Edits to a nanobody against nicotinic acid mononucleotide adenyltransferase

A tryptophan, set among tyrosines, phenylalanines and charged side chains on a run of strands, distinguished the site on this Marinimicrobia nicotinic acid mononucleotide adenyltransferase. All structures and binding outcomes described here were computed, not measured.

Target sequence, possibly a single domain: MRNYLIISLLFLSVGFCQQIIHTTAYENGNIKSITYYNKTRNGLEKVKYEQYYKNGQKMEEITFKDDKQVGKWTFYNIDGSVRGVIEY

Starting nanobody: QVQLVESGGGLVQAGGSLRLSCAASRSISSLIRMGWYRQAPGKQRELVADILIDGSTNYADSVKGRFTIARDNAKNTAYLQMNSLKPEDTAVYYCNAVKPRGGRVELWGQGTQVTVSS

In silico complex, binder last:
Amino acid sequence: MRNYLIISLLFLSVGFCQQIIHTTAYENGNIKSITYYNKTRNGLEKVKYEQYYKNGQKMEEITFKDDKQVGKWTFYNIDGSVRGVIEY
Amino acid sequence: QVQLVESGGGLVQAGGSLRLSCAASRSISSLIRMGWYRQAPGKQRELVADILIDGSTNYADSVKGRFTIARDNAKNTAYLQMNSLKPEDTAVYYCNAVKPRGGRVELWGQGTQVTVSS
Repeated sequence: MRNYLIISLLFLSVGFCQQIIHTTAYENGNIKSITYYNKTRNGLEKVKYEQYYKNGQKMEEITFKDDKQVGKWTFYNIDGSVRGVIEY
Repeated sequence: QVQLVESGGGLVQAGGSLRLSCAASRSISSLIRMGWYRQAPGKQRELVADILIDGSTNYADSVKGRFTIARDNAKNTAYLQMNSLKPEDTAVYYCNAVKPRGGRVELWGQGTQVTVSS
């Protein structure tokens, strides 16, 4: 079964950009992952990634730096508490 | 590219124990998270346990107190000790790892069958 992204267009600002979102889901319909891209003249630039537990609670969150270099990586316990933060 | 290879699966009677290993083809010191997922027939793949680079562990409620995850950076291996096995633990068990280089890279092993007979 395929999950397809829903494109959210937020703003045009100085430096024209669009945000593209790709989602996946568990079979119960809960969000499994969300990947955030900025669309630029040179292609898609990944800016954020979120992964979720099956119960809907966030499992991890990554902000990207320098194109694809990881800036901050946050992990959560299944109860929602922060488990660890790693910065690069 | 890092490759993950599981071993240690097999057939065991209820109440028994197995130890799964996940050998990495390169150093695991850069792997931010290593873990085990399992998939039983007709079910989706579910998280069993994981361990972060700082040593912190997280377990599914169904395995707490029975399973123990560990990582050994010197041997480039992660382990899942499974005690007090139940028929409902029967599944294919997959090693999983996440590393940050080149963005988020998720790695999966080929899977190893665990069968618990009653």

Numbering ran sequentially along each chain, without an antibody scheme. Each design was made from, and compared with, the best so far, called the reference. Edited residues always belonged to the binder, and the residues they touched to the target.

Design 1 had isoleucine in place of Leu52, which lay against Phe75 and Arg83, and tyrosine in place of Arg104. That CDR3 arginine packed on Tyr49, Ile62 and Trp73, hydrogen-bonded to Gln51 and formed a salt bridge with Glu60. The edits were predicted to be neutral and were not kept. Tyr104 preserved the packing and hydrogen-bonded to Glu60, perhaps partly replacing the salt bridge, while Ile52 held only Phe75.

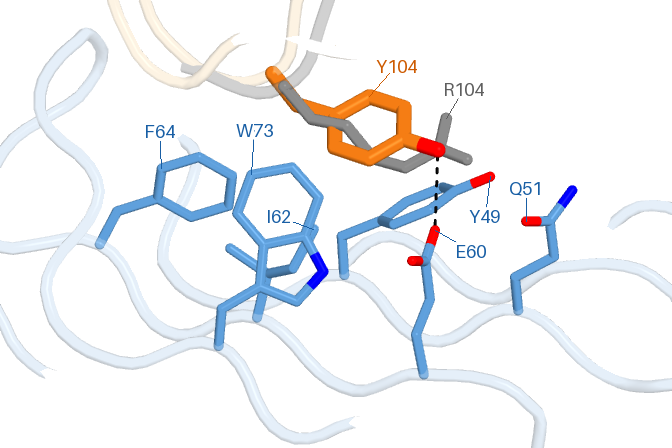
Tyrosine in place of Arg104 near target Tyr49, Glu60, Ile62 and Trp73, with the old side chain gray, the new one orange and the target blue. Here and below, any dashes link polar atoms that lie close in one sampled model; the discussion ignores those that don't recur across predictions.

Design 2 put tryptophan in place of Asp50, a CDR2 residue with a salt bridge and a backbone hydrogen bond to Arg83, and tyrosine in place of Val98, which rested on Trp73. The calculation strongly disfavored it. No reliable binding mode emerged; lost charge pairing or crowding by either ring could have been responsible.

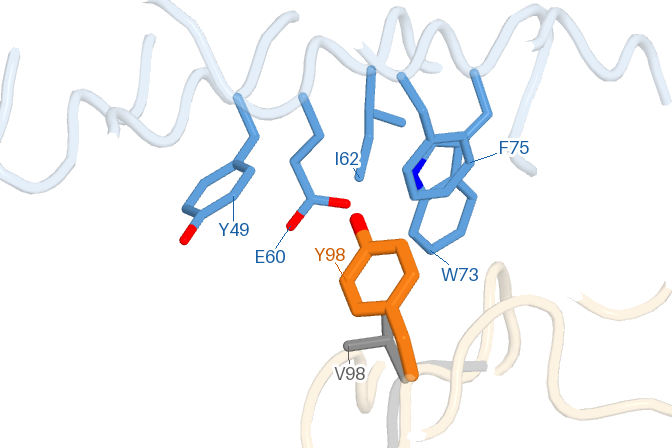
Tyrosine in place of Val98, overlaid on the reference pose, near target Trp73 and Phe75.

In design 3, tryptophan stood in place of Ile51, which grazed Arg83, and tyrosine in place of Asn58, which packed on Arg83 and hydrogen-bonded to Tyr53. It was inferior by the score. Its placement was uncertain, possibly because this part of CDR2 had little room for rings.

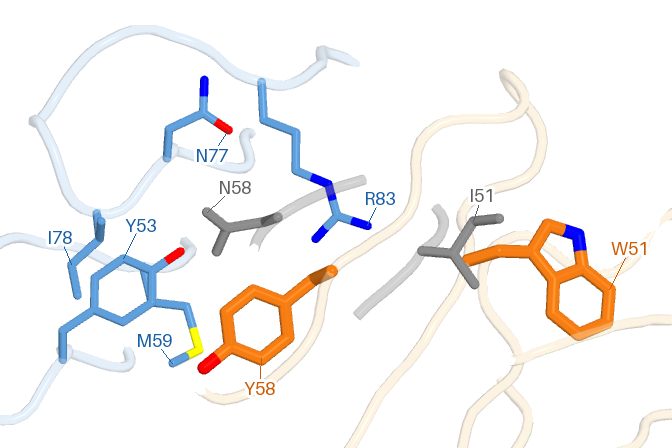
Tryptophan in place of Ile51 and tyrosine in place of Asn58, near target Tyr53 and Arg83.

Design 4 combined tyrosine in place of Arg104, the partner of Glu60, with tyrosine in place of Glu106, which had no consistent contact. The result was a predicted loss. The binder could not be positioned with confidence; since design 1 had accommodated Tyr104, the edit at 106 may have contributed.

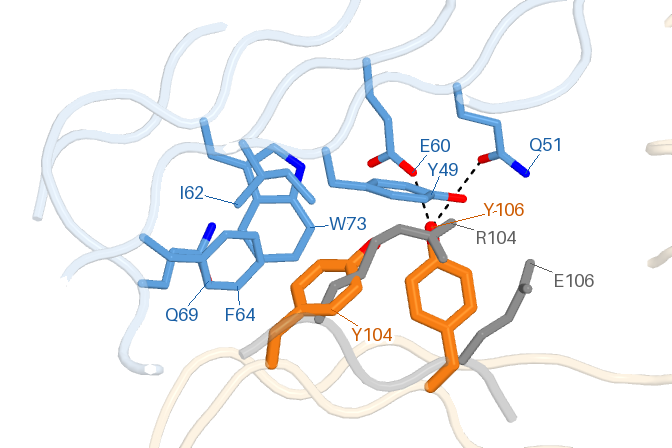
Tyrosines in place of Arg104 and Glu106, near target Tyr49, Glu60 and Trp73.

Design 5 carried valine in place of Ile32, which packed from CDR1 on Phe75 and Ile86, and aspartate in place of Gly102, which brushed Lys68. It was predicted to stabilize the complex greatly and became the reference. Val32 added Trp73 to its contacts, and Asp102 lay loosely by Lys46 and Lys68, although binder Gln44 lost Tyr26 and its bond to the Glu27 backbone. A closer hydrophobic fit, attraction to the lysines, or both could explain the gain.

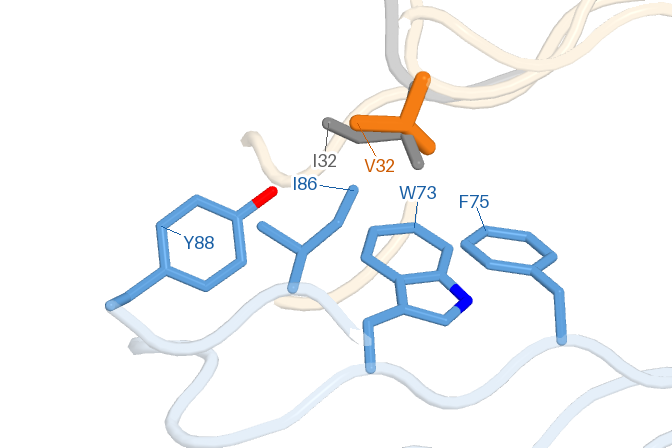
Valine in place of Ile32, near target Trp73, Phe75, Ile86 and Tyr88.

Design 6 had alanine in place of Asn58, the neighbor of Tyr53 and Arg83, and alanine in place of Arg101, which made no lasting contact. The pair was predicted to be beneficial, and this design became the reference. Ala58 gave up the Tyr53 hydrogen bond and only skimmed Arg83, while Ala101 stayed clear of the target. The contacts did not explain the improvement, though removing a positive charge near the target's lysines may have helped.

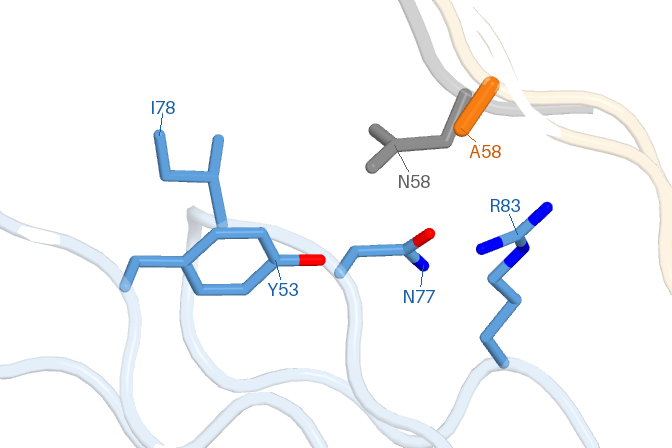
Alanine in place of Asn58, near target Tyr53 and Arg83.

Design 7 put tryptophan in place of Asp50, which paired with Arg83, and valine in place of Leu52, which covered Phe75 and Arg83. A large predicted loss followed. As in design 2, no dependable pose was found, suggesting that a bulky, uncharged ring was a poor substitute for the aspartate.

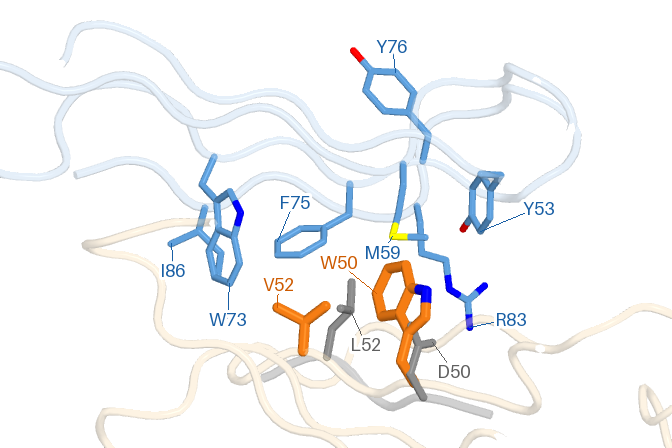
Tryptophan in place of Asp50 and valine in place of Leu52, near target Phe75 and Arg83.

Design 8 had isoleucine in place of Val32, which touched Trp73, Phe75 and Ile86, and histidine in place of Pro100, which sat on Val70, Trp73 and Tyr88. The calculation disfavored it. His100 kept the same neighbors, but Ile32 lost Trp73. That loss, or the removal of proline's restraint on CDR3, may have mattered.

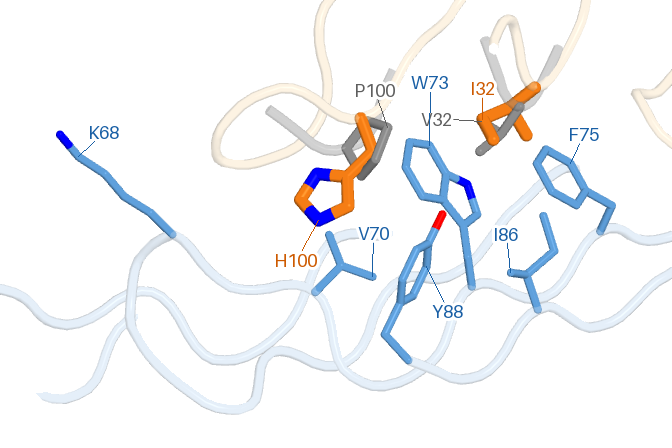
Isoleucine in place of Val32 and histidine in place of Pro100, near target Val70, Trp73, Phe75 and Tyr88.

Design 9 joined asparagine in place of Ser56, which hydrogen-bonded to Arg83, with tyrosine in place of Arg104, which bridged to Glu60. It was predicted to destabilize the complex. Asn56 kept the bonds and added packing, and Tyr104 hydrogen-bonded to Gln51 and Glu60. Binder Arg33 gained a salt bridge with Glu60, while binder Arg45 lost a backbone hydrogen bond to Lys54. These exchanges pointed to no clear cause.

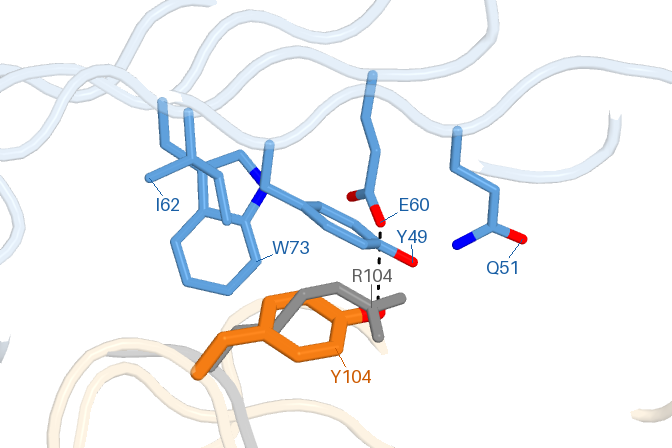
Tyrosine in place of Arg104, near target Tyr49, Gln51, Glu60 and Trp73.

In design 10, phenylalanine stood in place of Arg33, which leaned on Phe75, and isoleucine in place of Lys99, which scarcely reached Trp73. It was far inferior by the score. Phe33 added Met59 and Ile99 remained peripheral, but binder Asp50 lost its backbone hydrogen bond to Arg83 and binder Arg104 its bond to Gln51. Extra hydrophobic contact apparently did not offset the disturbed polar interactions.

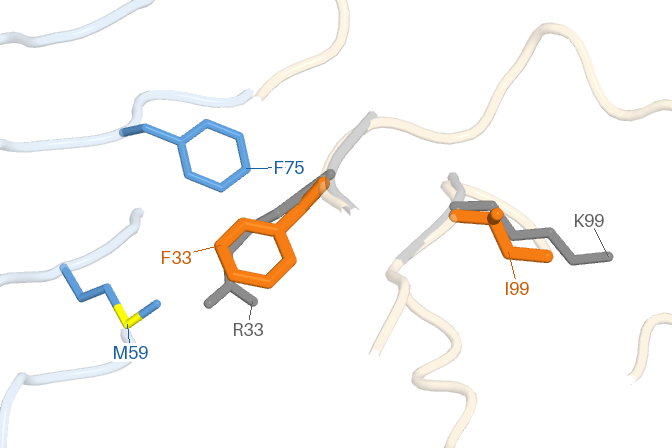
Phenylalanine in place of Arg33 and isoleucine in place of Lys99, near target Met59 and Phe75.

Design 11 restored asparagine in place of Ala58, which skimmed Arg83, and glycine in place of Asp102, which now made a backbone hydrogen bond to Lys46. The reversions were predicted to be strongly deleterious. Asn58 regained Tyr53, but Gly102 merely brushed Asp67, and the bond from binder Arg45 to Lys54 disappeared. This suggested that Ala58, Asp102 or both had contributed to the earlier gains.

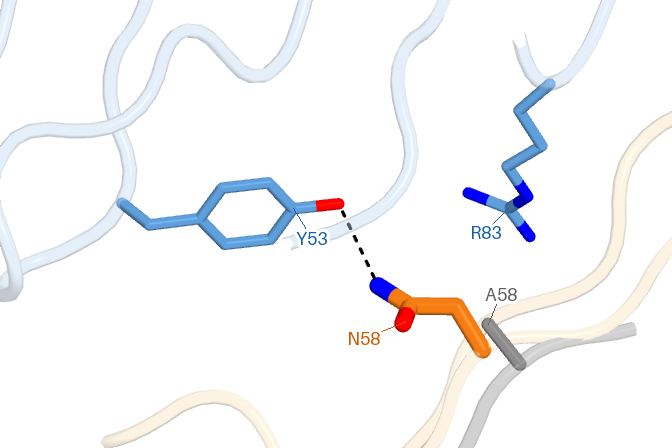
Asparagine in place of Ala58, near target Tyr53 and Arg83.

Design 12 had glutamine in place of Asp102, bonded to Lys46, and valine in place of Gly103, which shared a backbone-to-backbone hydrogen bond with Lys68. The predicted loss was large. No trustworthy pose remained; the loop may have needed the negative charge, the backbone freedom of glycine, or both.

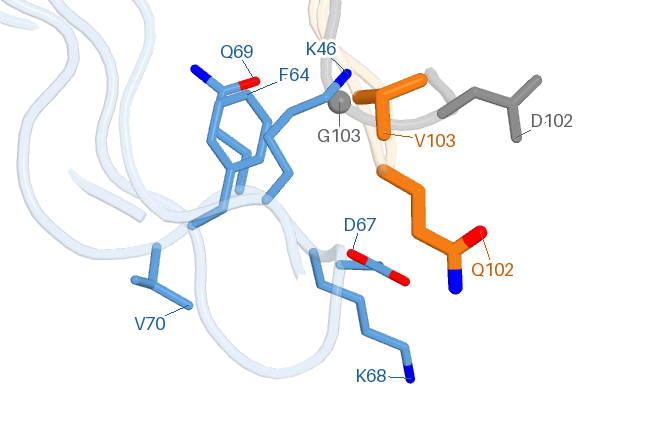
Glutamine in place of Asp102 and valine in place of Gly103, near target Lys46 and Lys68.

Design 13 paired isoleucine in place of Val32, on the patch around Phe75, with tryptophan in place of Lys99, at the edge of Trp73. It was inferior by the score. Ile32 kept all of valine's partners this time and Trp99 gained none, while binder Asp50 lost its backbone bond to Arg83. The added bulk may have shifted the binder.

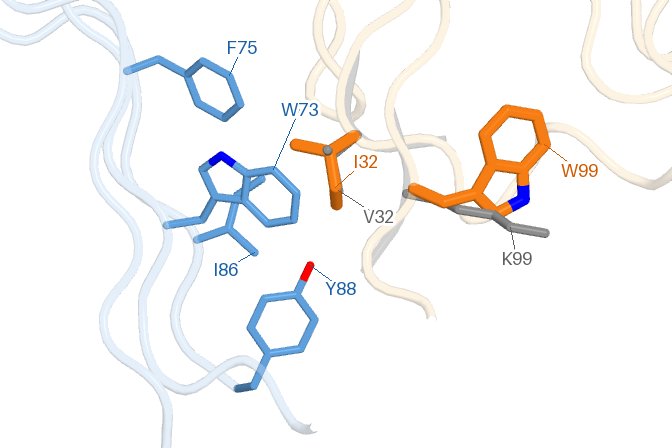
Isoleucine in place of Val32 and tryptophan in place of Lys99, near target Trp73, Phe75 and Ile86.

Design 14 put tyrosine in place of Leu52 and lysine in place of Ser56, both in contact with Arg83, and tyrosine in place of Arg104, which paired with Glu60. It was predicted to destabilize the complex severely. The binding mode was unresolved, but crowding at 52 and repulsion between Lys56 and target Arg83 were plausible causes.

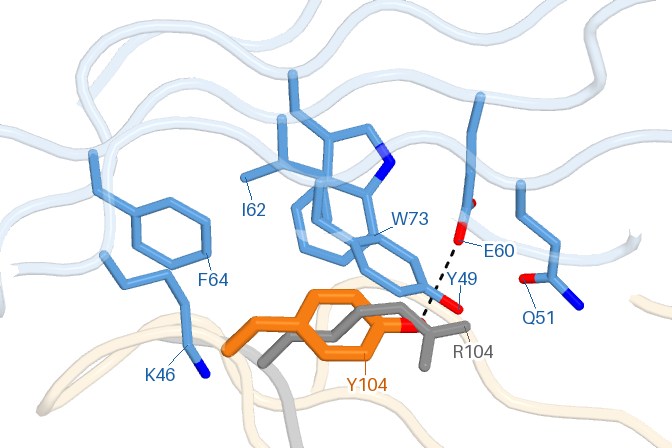
Tyrosine in place of Arg104, near target Tyr49, Glu60, Ile62 and Trp73.

Design 15 carried phenylalanine in place of Asp50, the charge partner of Arg83, and glutamate in place of Thr57, which grazed that arginine. The calculation disfavored it heavily. Again an aromatic residue at 50 came with an uncertain pose, and a nearby carboxylate apparently could not stand in for the aspartate.

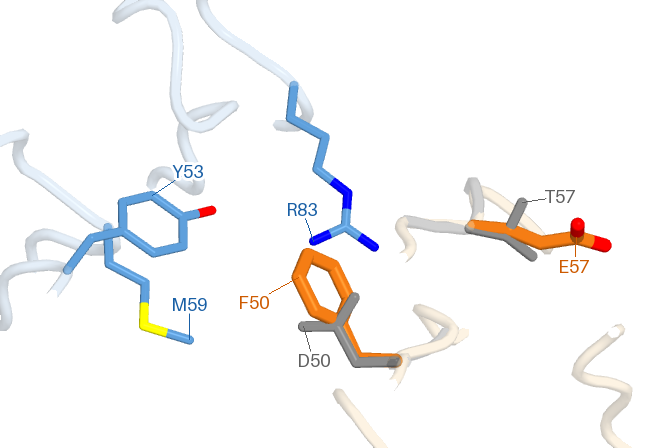
Phenylalanine in place of Asp50 and glutamate in place of Thr57, overlaid on the reference pose, near target Tyr53, Met59 and Arg83.

Design 16 had methionine in place of Arg33, which lay on Phe75, and leucine in place of Ser56, which hydrogen-bonded to Arg83. It was predicted to be markedly deleterious. Met33 still touched Phe75, but Leu56 kept only the backbone bond to Arg83, and binder Arg45 lost its bond to Lys54. Removing the serine hydroxyl or the arginine charge could have been costly.

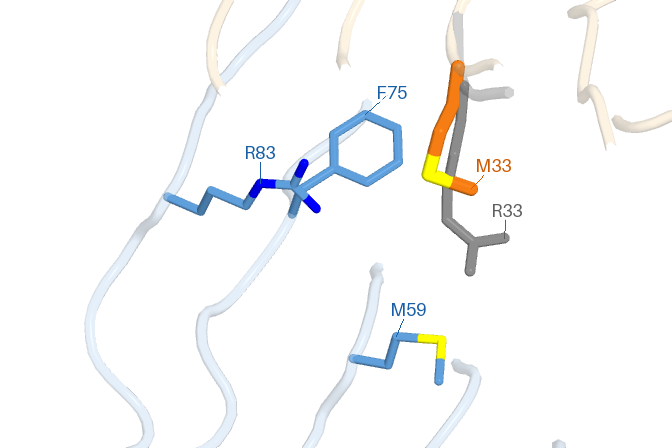
Methionine in place of Arg33, near target Met59, Phe75 and Arg83.

Design 17 introduced methionine in place of Leu31, serine in place of Ile53 and glycine in place of Ala101. Of the old residues, only Ile53 reached the target, lightly, at Ile86. The outcome was a predicted gain, and this design became the reference. Met31 stayed clear, Ser53 still grazed Ile86 and Gly101 brushed Lys68, while binder Arg104 lost its bond to Gln51. These contacts left the gain unexplained.

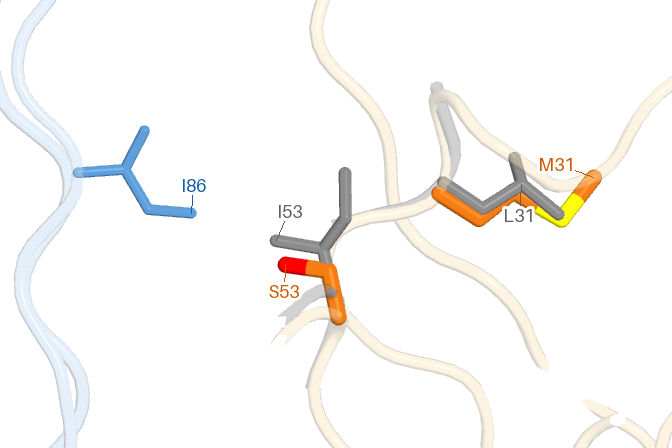
Methionine in place of Leu31 and serine in place of Ile53, with target Ile86.

Design 18 put tyrosine in place of Ser56, bonded to Arg83, and arginine in place of Gly101, beside Lys68. It was disfavored by the calculation. Tyr56 packed on Arg83 and hydrogen-bonded to Asn77, but retained only the backbone bond to the arginine. Arg101 found no stable partner, and binder Asp102 stopped packing on Lys68, perhaps because the new positive charge displaced the loop.

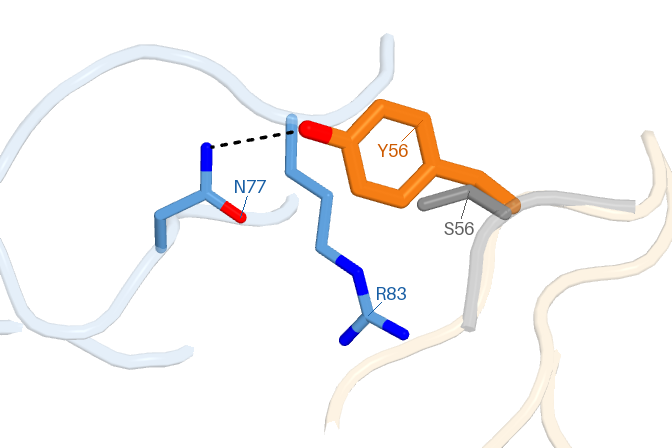
Tyrosine in place of Ser56, near target Asn77 and Arg83.

Design 17 was the best overall, far superior to the start by the score and with a confidently predicted interface. It carried forward Met31, Val32, Ser53, Ala58, Gly101 and Asp102.

Final nanobody: QVQLVESGGGLVQAGGSLRLSCAASRSISSMVRMGWYRQAPGKQRELVADILSDGSTAYADSVKGRFTIARDNAKNTAYLQMNSLKPEDTAVYYCNAVKPGDGRVELWGQGTQVTVSS

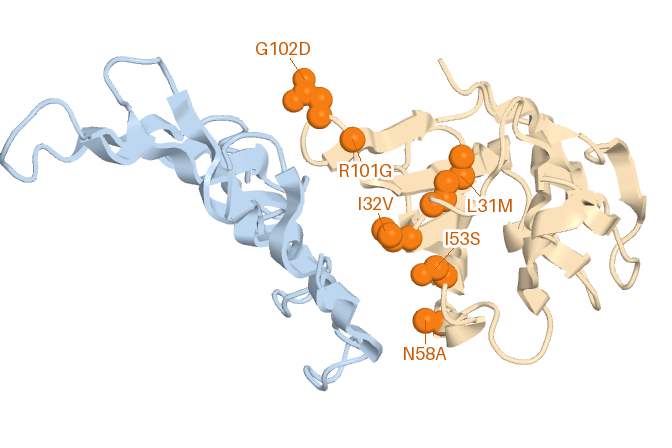
The final complex, with the target pale blue, the binder pale orange and side chains that differ from the start as orange spheres.

The predictions favored compact nonpolar side chains over the target's Trp73, Phe75, Ile86 and Tyr88, supplied by binder Val32, Leu52, Val98 and Pro100. At target Arg83 they favored binder Asp50 for a salt bridge and Ser56 for hydrogen bonds. Binder Arg104 paired with target Glu60 while packing on Tyr49, Ile62 and Trp73; tyrosine there was tolerated once but never accompanied a gain. Binder Arg33 lay on target Phe75, and framework Gln44 bonded to target Glu27. Beside target Lys68, the preferred loop had a small residue at 101, aspartate at 102 and a backbone-bonding glycine at 103.

The calculation disfavored designs with aromatic residues at binder position 50, larger residues at 56, hydrophobic replacements for Arg33 or Lys99, or no aspartate at 102 once it had been introduced. Because edits always came together, these preferences were inferred from combinations, and none was established for one position alone.